Q: The target is a STAS domain-containing protein from Sporomusaceae: MSIWVKADSQQVYINISGDVFTEHIELLQSSLLEHLYYGYRRIVLNMNDVRNFDHNGLAMLRFVRERFAKYGGVIILEDAKGHVGEF

The starting nanobody, numbered sequentially along its chain, is: EVQLVESGGGLVQAGDSLRLSCTASGRTLRIILVAWFRQAPGKEREFVSVIFLRSGRTDYADSVRGRFSISADSAKNTVYLQMNSLKPEDTAVYYCAVLGPDGDPYGPDADAYDHWGQGTQVTVSS

The predicted pose of the binder on its target:
Amino acid sequence: MSIWVKADSQQVYINISGDVFTEHIELLQSSLLEHLYYGYRRIVLNMNDVRNFDHNGLAMLRFVRERFAKYGGVIILEDAKGHVGEF
Amino acid sequence: EVQLVESGGGLVQAGDSLRLSCTASGRTLRIILVAWFRQAPGKEREFVSVIFLRSGRTDYADSVRGRFSISADSAKNTVYLQMNSLKPEDTAVYYCAVLGPDGDPYGPDADAYDHWGQGTQVTVSS
Repeated sequence: MSIWVKADSQQVYINISGDVFTEHIELLQSSLLEHLYYGYRRIVLNMNDVRNFDHNGLAMLRFVRERFAKYGGVIILEDAKGHVGEF
Repeated sequence: EVQLVESGGGLVQAGDSLRLSCTASGRTLRIILVAWFRQAPGKEREFVSVIFLRSGRTDYADSVRGRFSISADSAKNTVYLQMNSLKPEDTAVYYCAVLGPDGDPYGPDADAYDHWGQGTQVTVSS
């Protein structure tokens, strides 16, 4: 799994690529939630270059979305391959 | 699930340095950030510094910026607060606290953080 992060004053753009296995889920969760805790309220998560996405990753992304929503934030998925489906 | 042990407090002179340690054990992979707070007699607990463990981002209260430095040693599950150019107004009990996935980073009190250490006294004499 590879992660690229670009942040400006308004949002964080994150690109993940390759294989996202079970061992990557806690790291990815922590990385996403750090942005919320730092003060960001808008993440664009690009998953278009992900080959494999672990089943536990879906539950993690839904959890993180709800955490953002609690503080008035949003997560936007770019997911052309449909790894997550309905989000 | 997470236990925190603070150390490094003591009595020092104004202008001296001191390094505090906060060592975590248990389910440490869930920790997202570690913060230092302090409480002087008769005052509310106040934010001192924070480190975000994944990115290494840090932040400081204005009163300590430029004098204090926070760092982490992930191999030892330990976060350090290096306190330089200490002043009598830095006298307080210093607490480390951790925040995990379920925490509330915007709460100003102890209920906002998942776990707290017992505190270590820092006393700076003039």

A: All structures and binding outcomes here are computational estimates, and none has been measured.

Q: What does the first step, G107->V in the binder's CDR3, do?

A: Predicted binding is far weaker, so the starting design remains the reference. G107 has no stable target contact, yet the valine variant cannot be placed reliably on the target. The contacts do not explain the loss.

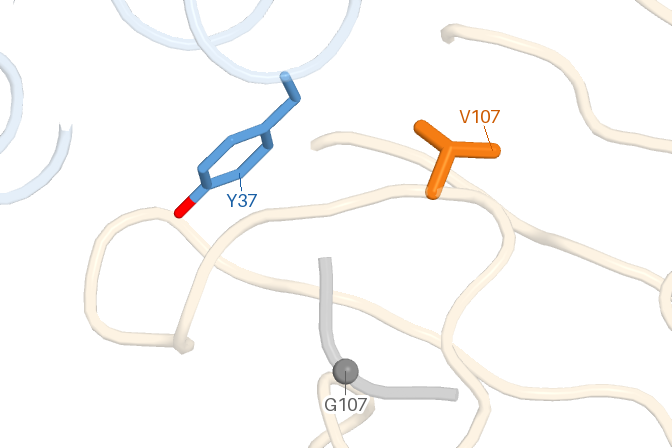
G107->V near target Y37, overlaid on the reference pose, with the old side chain gray, the new one orange and target residues blue. Throughout, dashed lines are the polar contacts of just the one model drawn; some don't hold up in repeat predictions, and the text doesn't count them.

Q: What about P105->K in the same loop?

A: It underperforms badly in silico and is dropped. The proline rests against target Y37, while the lysine variant has no dependable binding mode. A flexible, charged chain may be a poor substitute for a compact ring that both stiffens the loop and covers an aromatic surface.

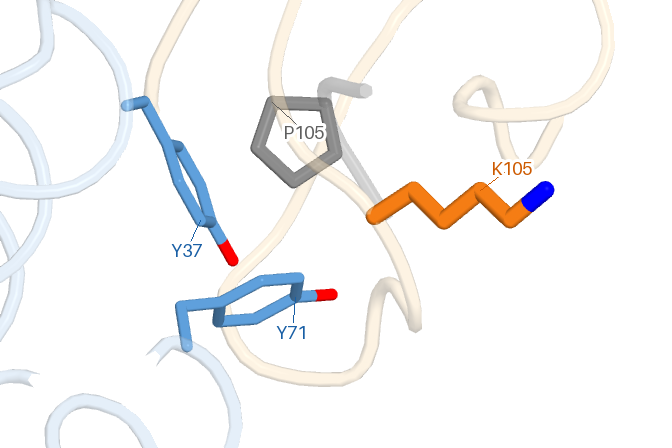
P105->K on the reference pose, with target Y37 and Y71.

Q: And S55->G and R57->Y in CDR2, with D104->N in CDR3?

A: Predicted affinity is far lower, and the reference stands. Binder S55 hydrogen-bonds to target E34 through backbone and side chain, R57 bonds to target H35 and lies against Y38, and D104 bonds to and rests on target Y71. The variant's placement is uncertain. Losing the serine hydroxyl could matter, but the edits cannot be judged separately.

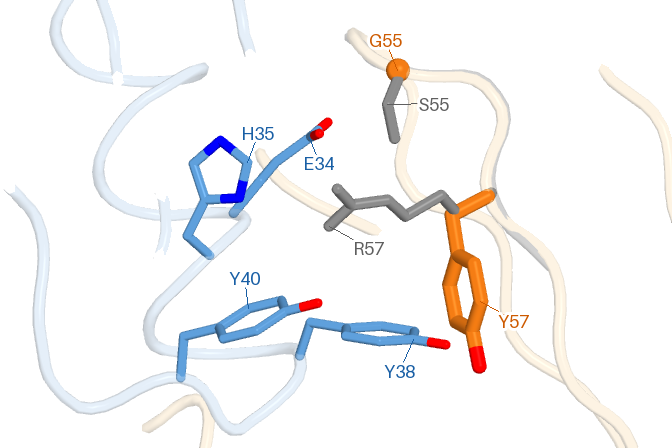
R57->Y and S55->G on the reference pose, with target E34, H35, Y38 and Y40.

Q: How do L29->S in CDR1, F52->Y in CDR2 and Y106->L in CDR3 fare?

A: They outperform the start in silico and become the reference. L29 only grazes target E26 and S30, whereas serine hydrogen-bonds to E26, a natural pairing of hydroxyl and carboxylate. Y52 keeps the ring's packing against target E34, Y37 and Y38. L106 gives up the tyrosine's hydrogen bonds to target R41 and the L36 backbone, along with its packing on R41 and Y71, while binder P105 now reaches Y71. This step alone cannot divide the credit.

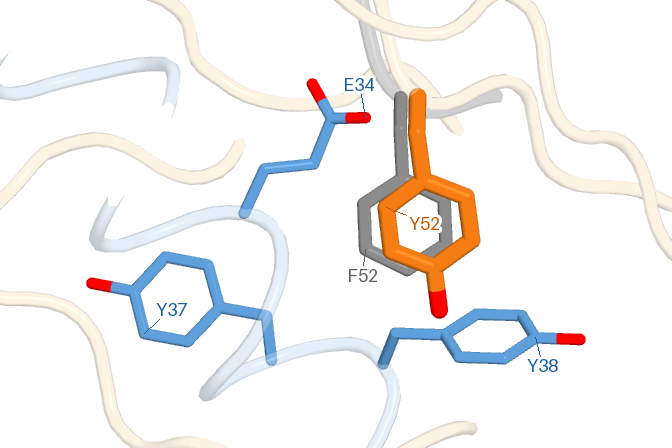
F52->Y with target E34, Y37 and Y38.

Q: What follows from S29->Y and R57->M?

A: Predicted binding is weaker, so neither is kept. Tyrosine leans on target E26 instead of hydrogen-bonding to it, and methionine lies against target Y38 as arginine does. The lost bond is a plausible cause, though removing a positive charge may also contribute.

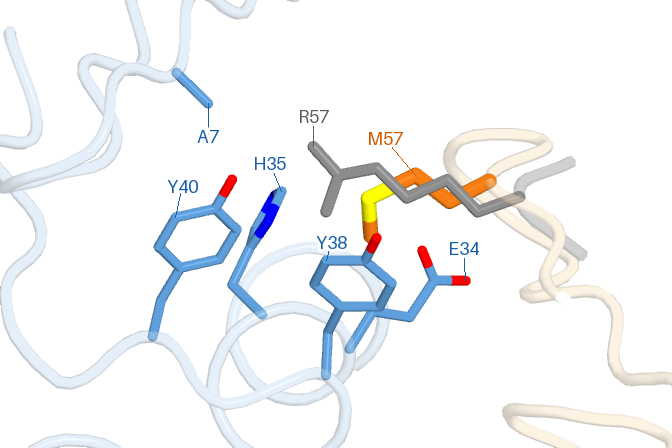
R57->M with target residues including E34, H35 and Y38.

Q: Does D111->E in CDR3 change anything?

A: Predicted affinity is essentially unchanged, and the reference keeps D111. Neither residue holds a steady contact with the target, so lengthening the side chain at the same charge apparently matters little.

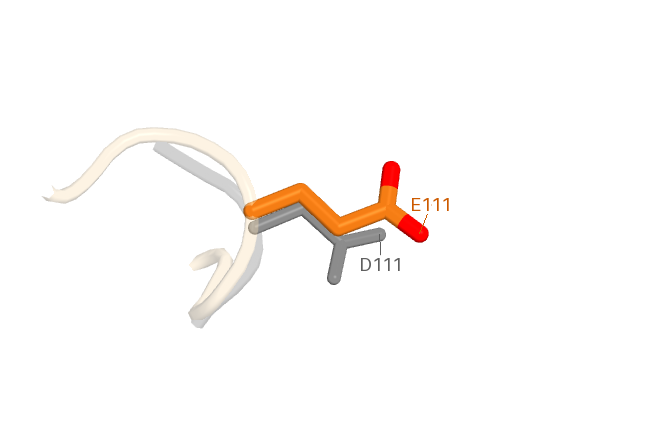
D111->E, with no target residue near enough to draw.

Q: What about L53->D in CDR2 with D104->F and P105->L?

A: The combination is expected to hurt greatly and is discarded. In the reference, L53 skims target E34, D104 hydrogen-bonds to target Y71, and P105 nestles against target L36, Y37 and Y71. No trustworthy complex emerges for the variant. Aspartate might repel E34, and losing proline might loosen CDR3, but neither effect is isolated.

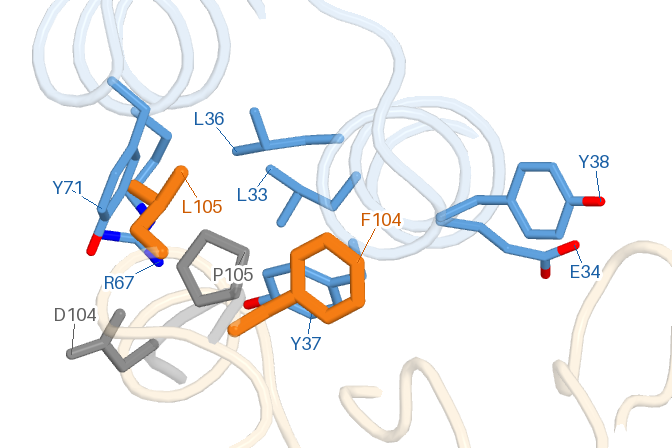
P105->L and D104->F on the reference pose, with target residues including L36, Y37 and Y71.

Q: And D102->Y with D104->P, both in CDR3?

A: Predicted binding is much weaker, leaving the reference as it is. D102 lightly brushes target Y37, F63 and R67, and D104 bonds to target Y71. Where the variant would sit is unclear. A bulky ring and a new backbone constraint could distort this part of the loop.

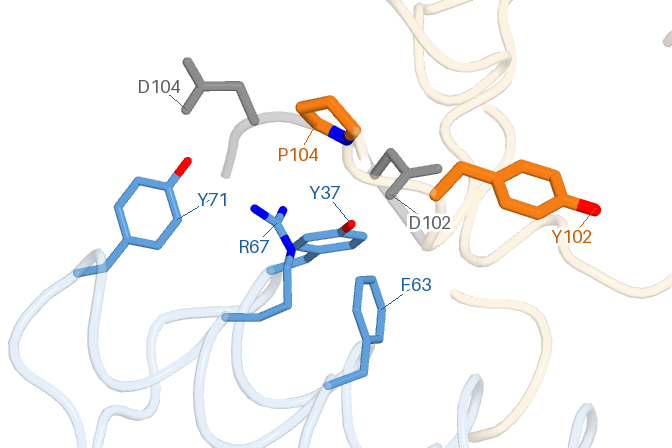
D102->Y and D104->P on the reference pose, with target Y37, F63, R67 and Y71.

Q: How does G100->L in CDR3 do alone?

A: It underperforms in silico, so glycine stays. The backbone hydrogen bond from position 100 to target Y37 disappears, and leucine finds no lasting contact in return. Binder R30 also loses its salt bridge to target E26, suggesting that the added bulk shifts the fit beyond CDR3.

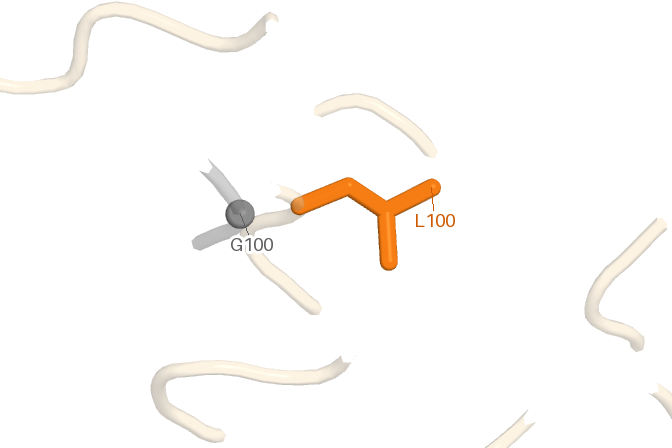
G100->L, with no target residue within drawing range.

Q: What happens with I32->T in CDR1 and L53->V?

A: Predicted affinity is far lower, and both are dropped. I32 packs across target S30, L33, E34 and Y37, while L53 hardly meets E34. The variant cannot be positioned with confidence. Smaller, more polar threonine may cover that helix face poorly, although valine could share the blame.

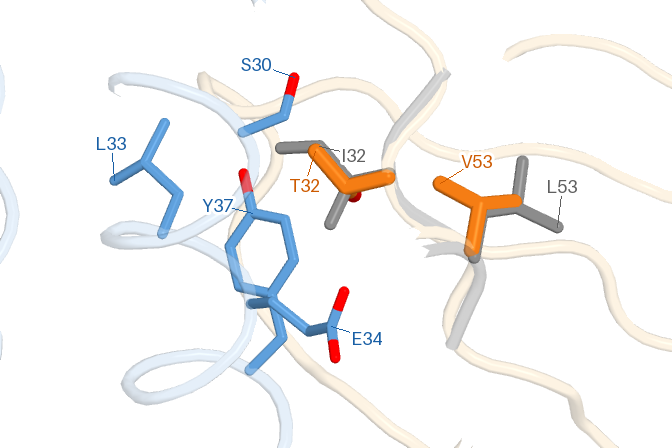
I32->T and L53->V on the reference pose, with target S30, L33, E34 and Y37.

Q: And I32->Y with Y52->K?

A: This pair underperforms by a wide margin in silico and is set aside. It replaces both the isoleucine on the target helix and the ring against target E34, Y37 and Y38, and no reliable arrangement results. Tyrosine may crowd position 32, while lysine, though opposite in charge to E34, lacks a flat packing surface.

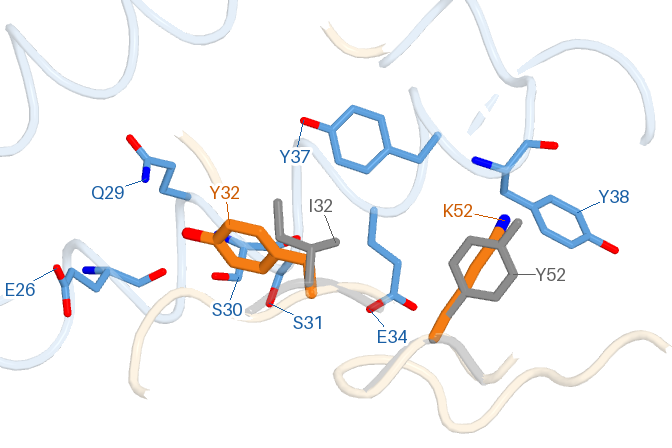
I32->Y and Y52->K on the reference pose, with target residues including S30, E34, Y37 and Y38.

Q: What do R30->S in CDR1 and D114->V in CDR3 do?

A: Predicted binding is stronger, making this the new reference. Binder R30 forms a salt bridge with target E26, which the serine scarcely reaches. Position 114 has no steady target contact before or after. The contacts do not account for the gain, but they suggest that the salt bridge is dispensable here.

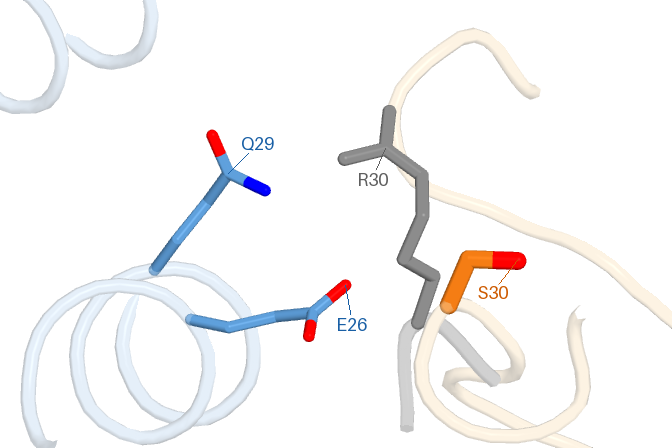
R30->S with target E26 and Q29.

Q: How about S29->E with Y52->D?

A: These edits are expected to hurt severely, so the reference holds. S29 hydrogen-bonds to target E26 and Y52 lies against target E34, Y37 and Y38, but the variant has no convincing placement. Each edit puts a negative charge near a target glutamate, so repulsion and lost ring packing are reasonable suspects.

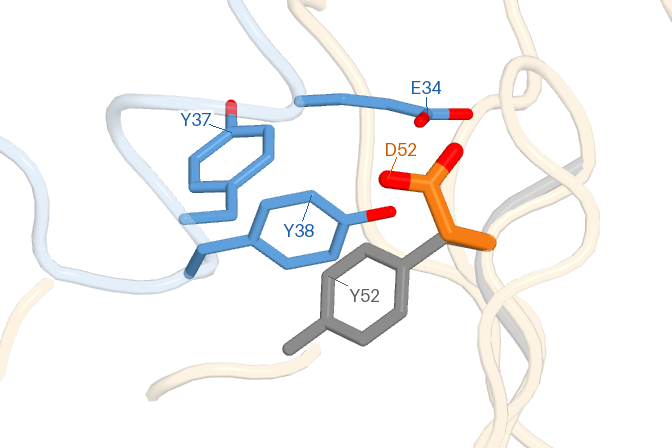
Y52->D on the reference pose, with target E34, Y37 and Y38.

Q: What does G107->V do on the current reference?

A: This time it outperforms in silico and is carried forward. Where glycine has no stable contact, valine sets its nonpolar side chain against target Y37. The gain comes despite the loss of binder P101's backbone bond to Y37, D104's bond to target Y71 and P105's packing on target L36. The same edit is strongly unfavorable in the first step, so its effect depends on the surrounding sequence. The neighboring Y106->L may have made room, though no variant tests that alone.

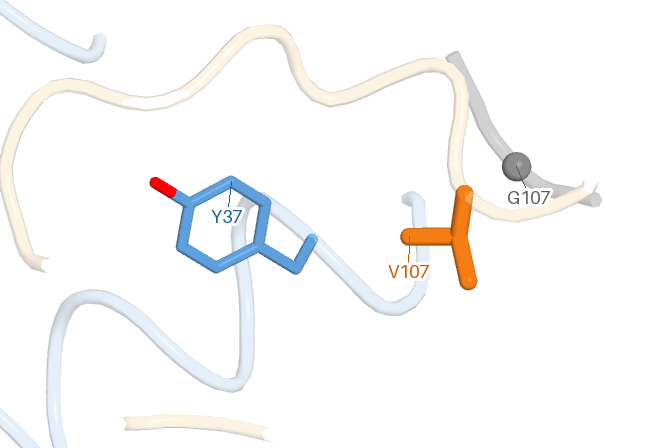
G107->V with target Y37.

Q: And L53->F?

A: Predicted affinity is lower, and leucine is retained. Both residues hydrogen-bond to target E34 through the backbone, and binder P101 even regains its bond to target Y37. These contacts leave the decline unexplained.

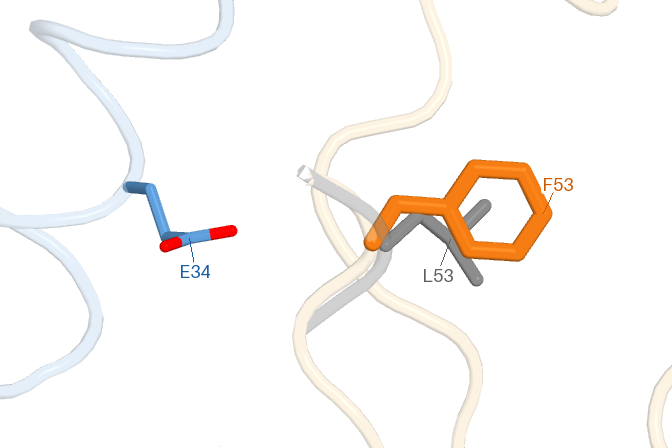
L53->F with target E34.

Q: What about the binder's L33->P in CDR1, with Y52->F and G100->T?

A: Together they underperform in silico and are not kept. Proline nearly loses the leucine's contact with target Y37, while F52 preserves the ring packing and T100 keeps the backbone bond to Y37. Elsewhere, binder S29 gains packing on target E26 and a backbone bond to target S30, and P101 reaches target Q29, but R54 comes away from target S30. Poorer coverage of Y37 may contribute, although the edits are confounded.

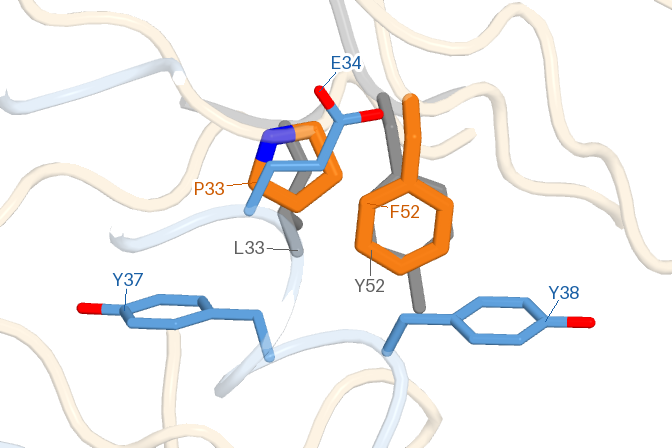
Y52->F and L33->P with target E34, Y37 and Y38.

Q: What does Y52->F do by itself?

A: Predicted binding is weaker, so tyrosine stays. Either ring sits against target E34, Y37 and Y38, and the only chemical difference is the hydroxyl. It may suit this partly polar surface, though no specific hydrogen bond explains the preference. This edit could also underlie part of the previous step's loss.

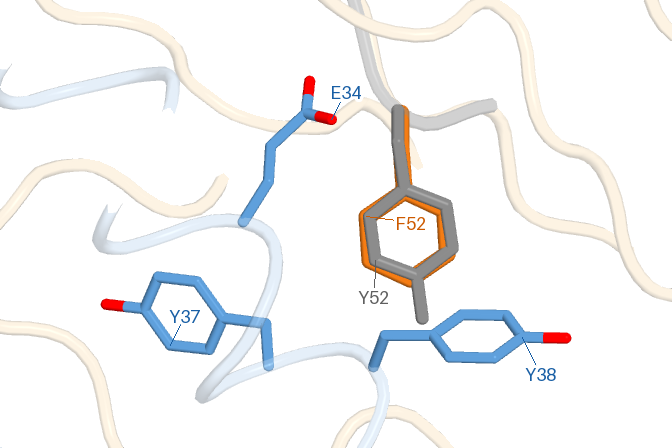
Y52->F with target E34, Y37 and Y38.

Q: And S55->W in CDR2 with L99->Y in CDR3?

A: Predicted affinity is much lower, and both are rejected. S55 bonds to target E34 through backbone and hydroxyl, and L99 rests on target Y37. The variant's binding geometry is unresolved. Both replacements are larger and may overfill their sites, and tryptophan also removes the serine hydroxyl.

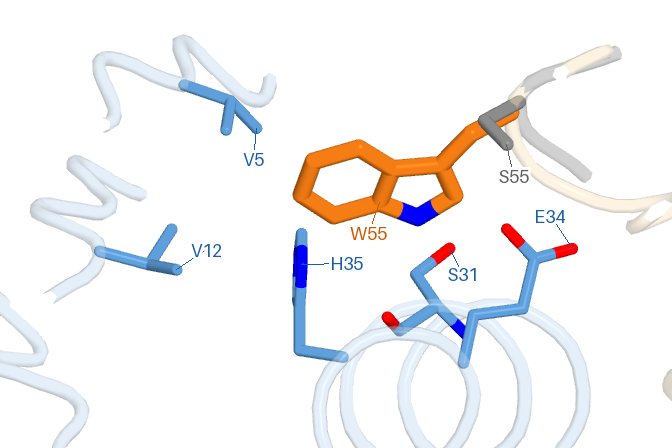
S55->W on the reference pose, with target residues including S31, E34 and H35.

Q: Which design is best overall?

A: It is the reference carrying L29->S, R30->S, F52->Y, Y106->L, G107->V and D114->V. Its predicted binding is far stronger than the start's, and its interface is modelled with confidence.

Its sequence is: EVQLVESGGGLVQAGDSLRLSCTASGRTSSIILVAWFRQAPGKEREFVSVIYLRSGRTDYADSVRGRFSISADSAKNTVYLQMNSLKPEDTAVYYCAVLGPDGDPLVPDADAYVHWGQGTQVTVSS

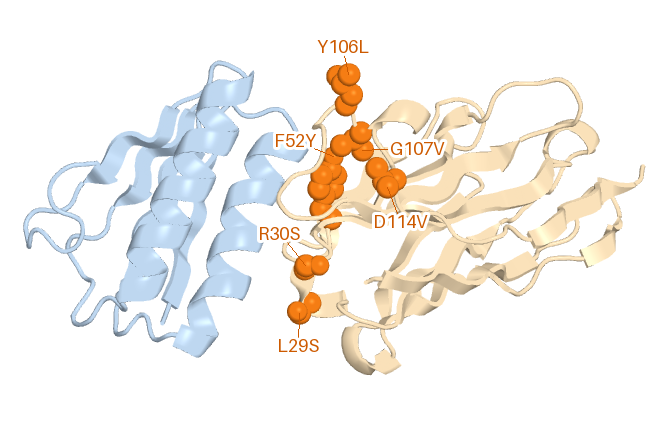
The final complex, with the target pale blue, the binder pale orange and side chains that differ from the start as orange spheres.

Q: What does this target want from a binder?

A: The predictions favor nonpolar side chains around target Y37, supplied by binder I32, L33, L99, P105 and V107, with the valine's benefit depending on the rest of the sequence. At position 52 they favor an aromatic ring across target E34, Y37 and Y38, and tyrosine over phenylalanine.

The target's acidic residues are best matched in these models by hydrogen-bond donors: binder S29 for E26, and the S55 hydroxyl with the backbone of positions 53 to 55 for E34. Binder R54 lies along that helix, and R57 covers target Y38. In CDR3, the backbones of G100, P101 and G103 bond to target Y37 or R67, while P101 and P105 rest on target F63 and Y71 respectively.

The predictions disfavor leucine at 100, lysine at 105 and phenylalanine at 53. Less certainly, because the edits come in groups, they argue against acidic residues facing E26 or E34, replacing I32 or D104, and large aromatics at 55 and 99.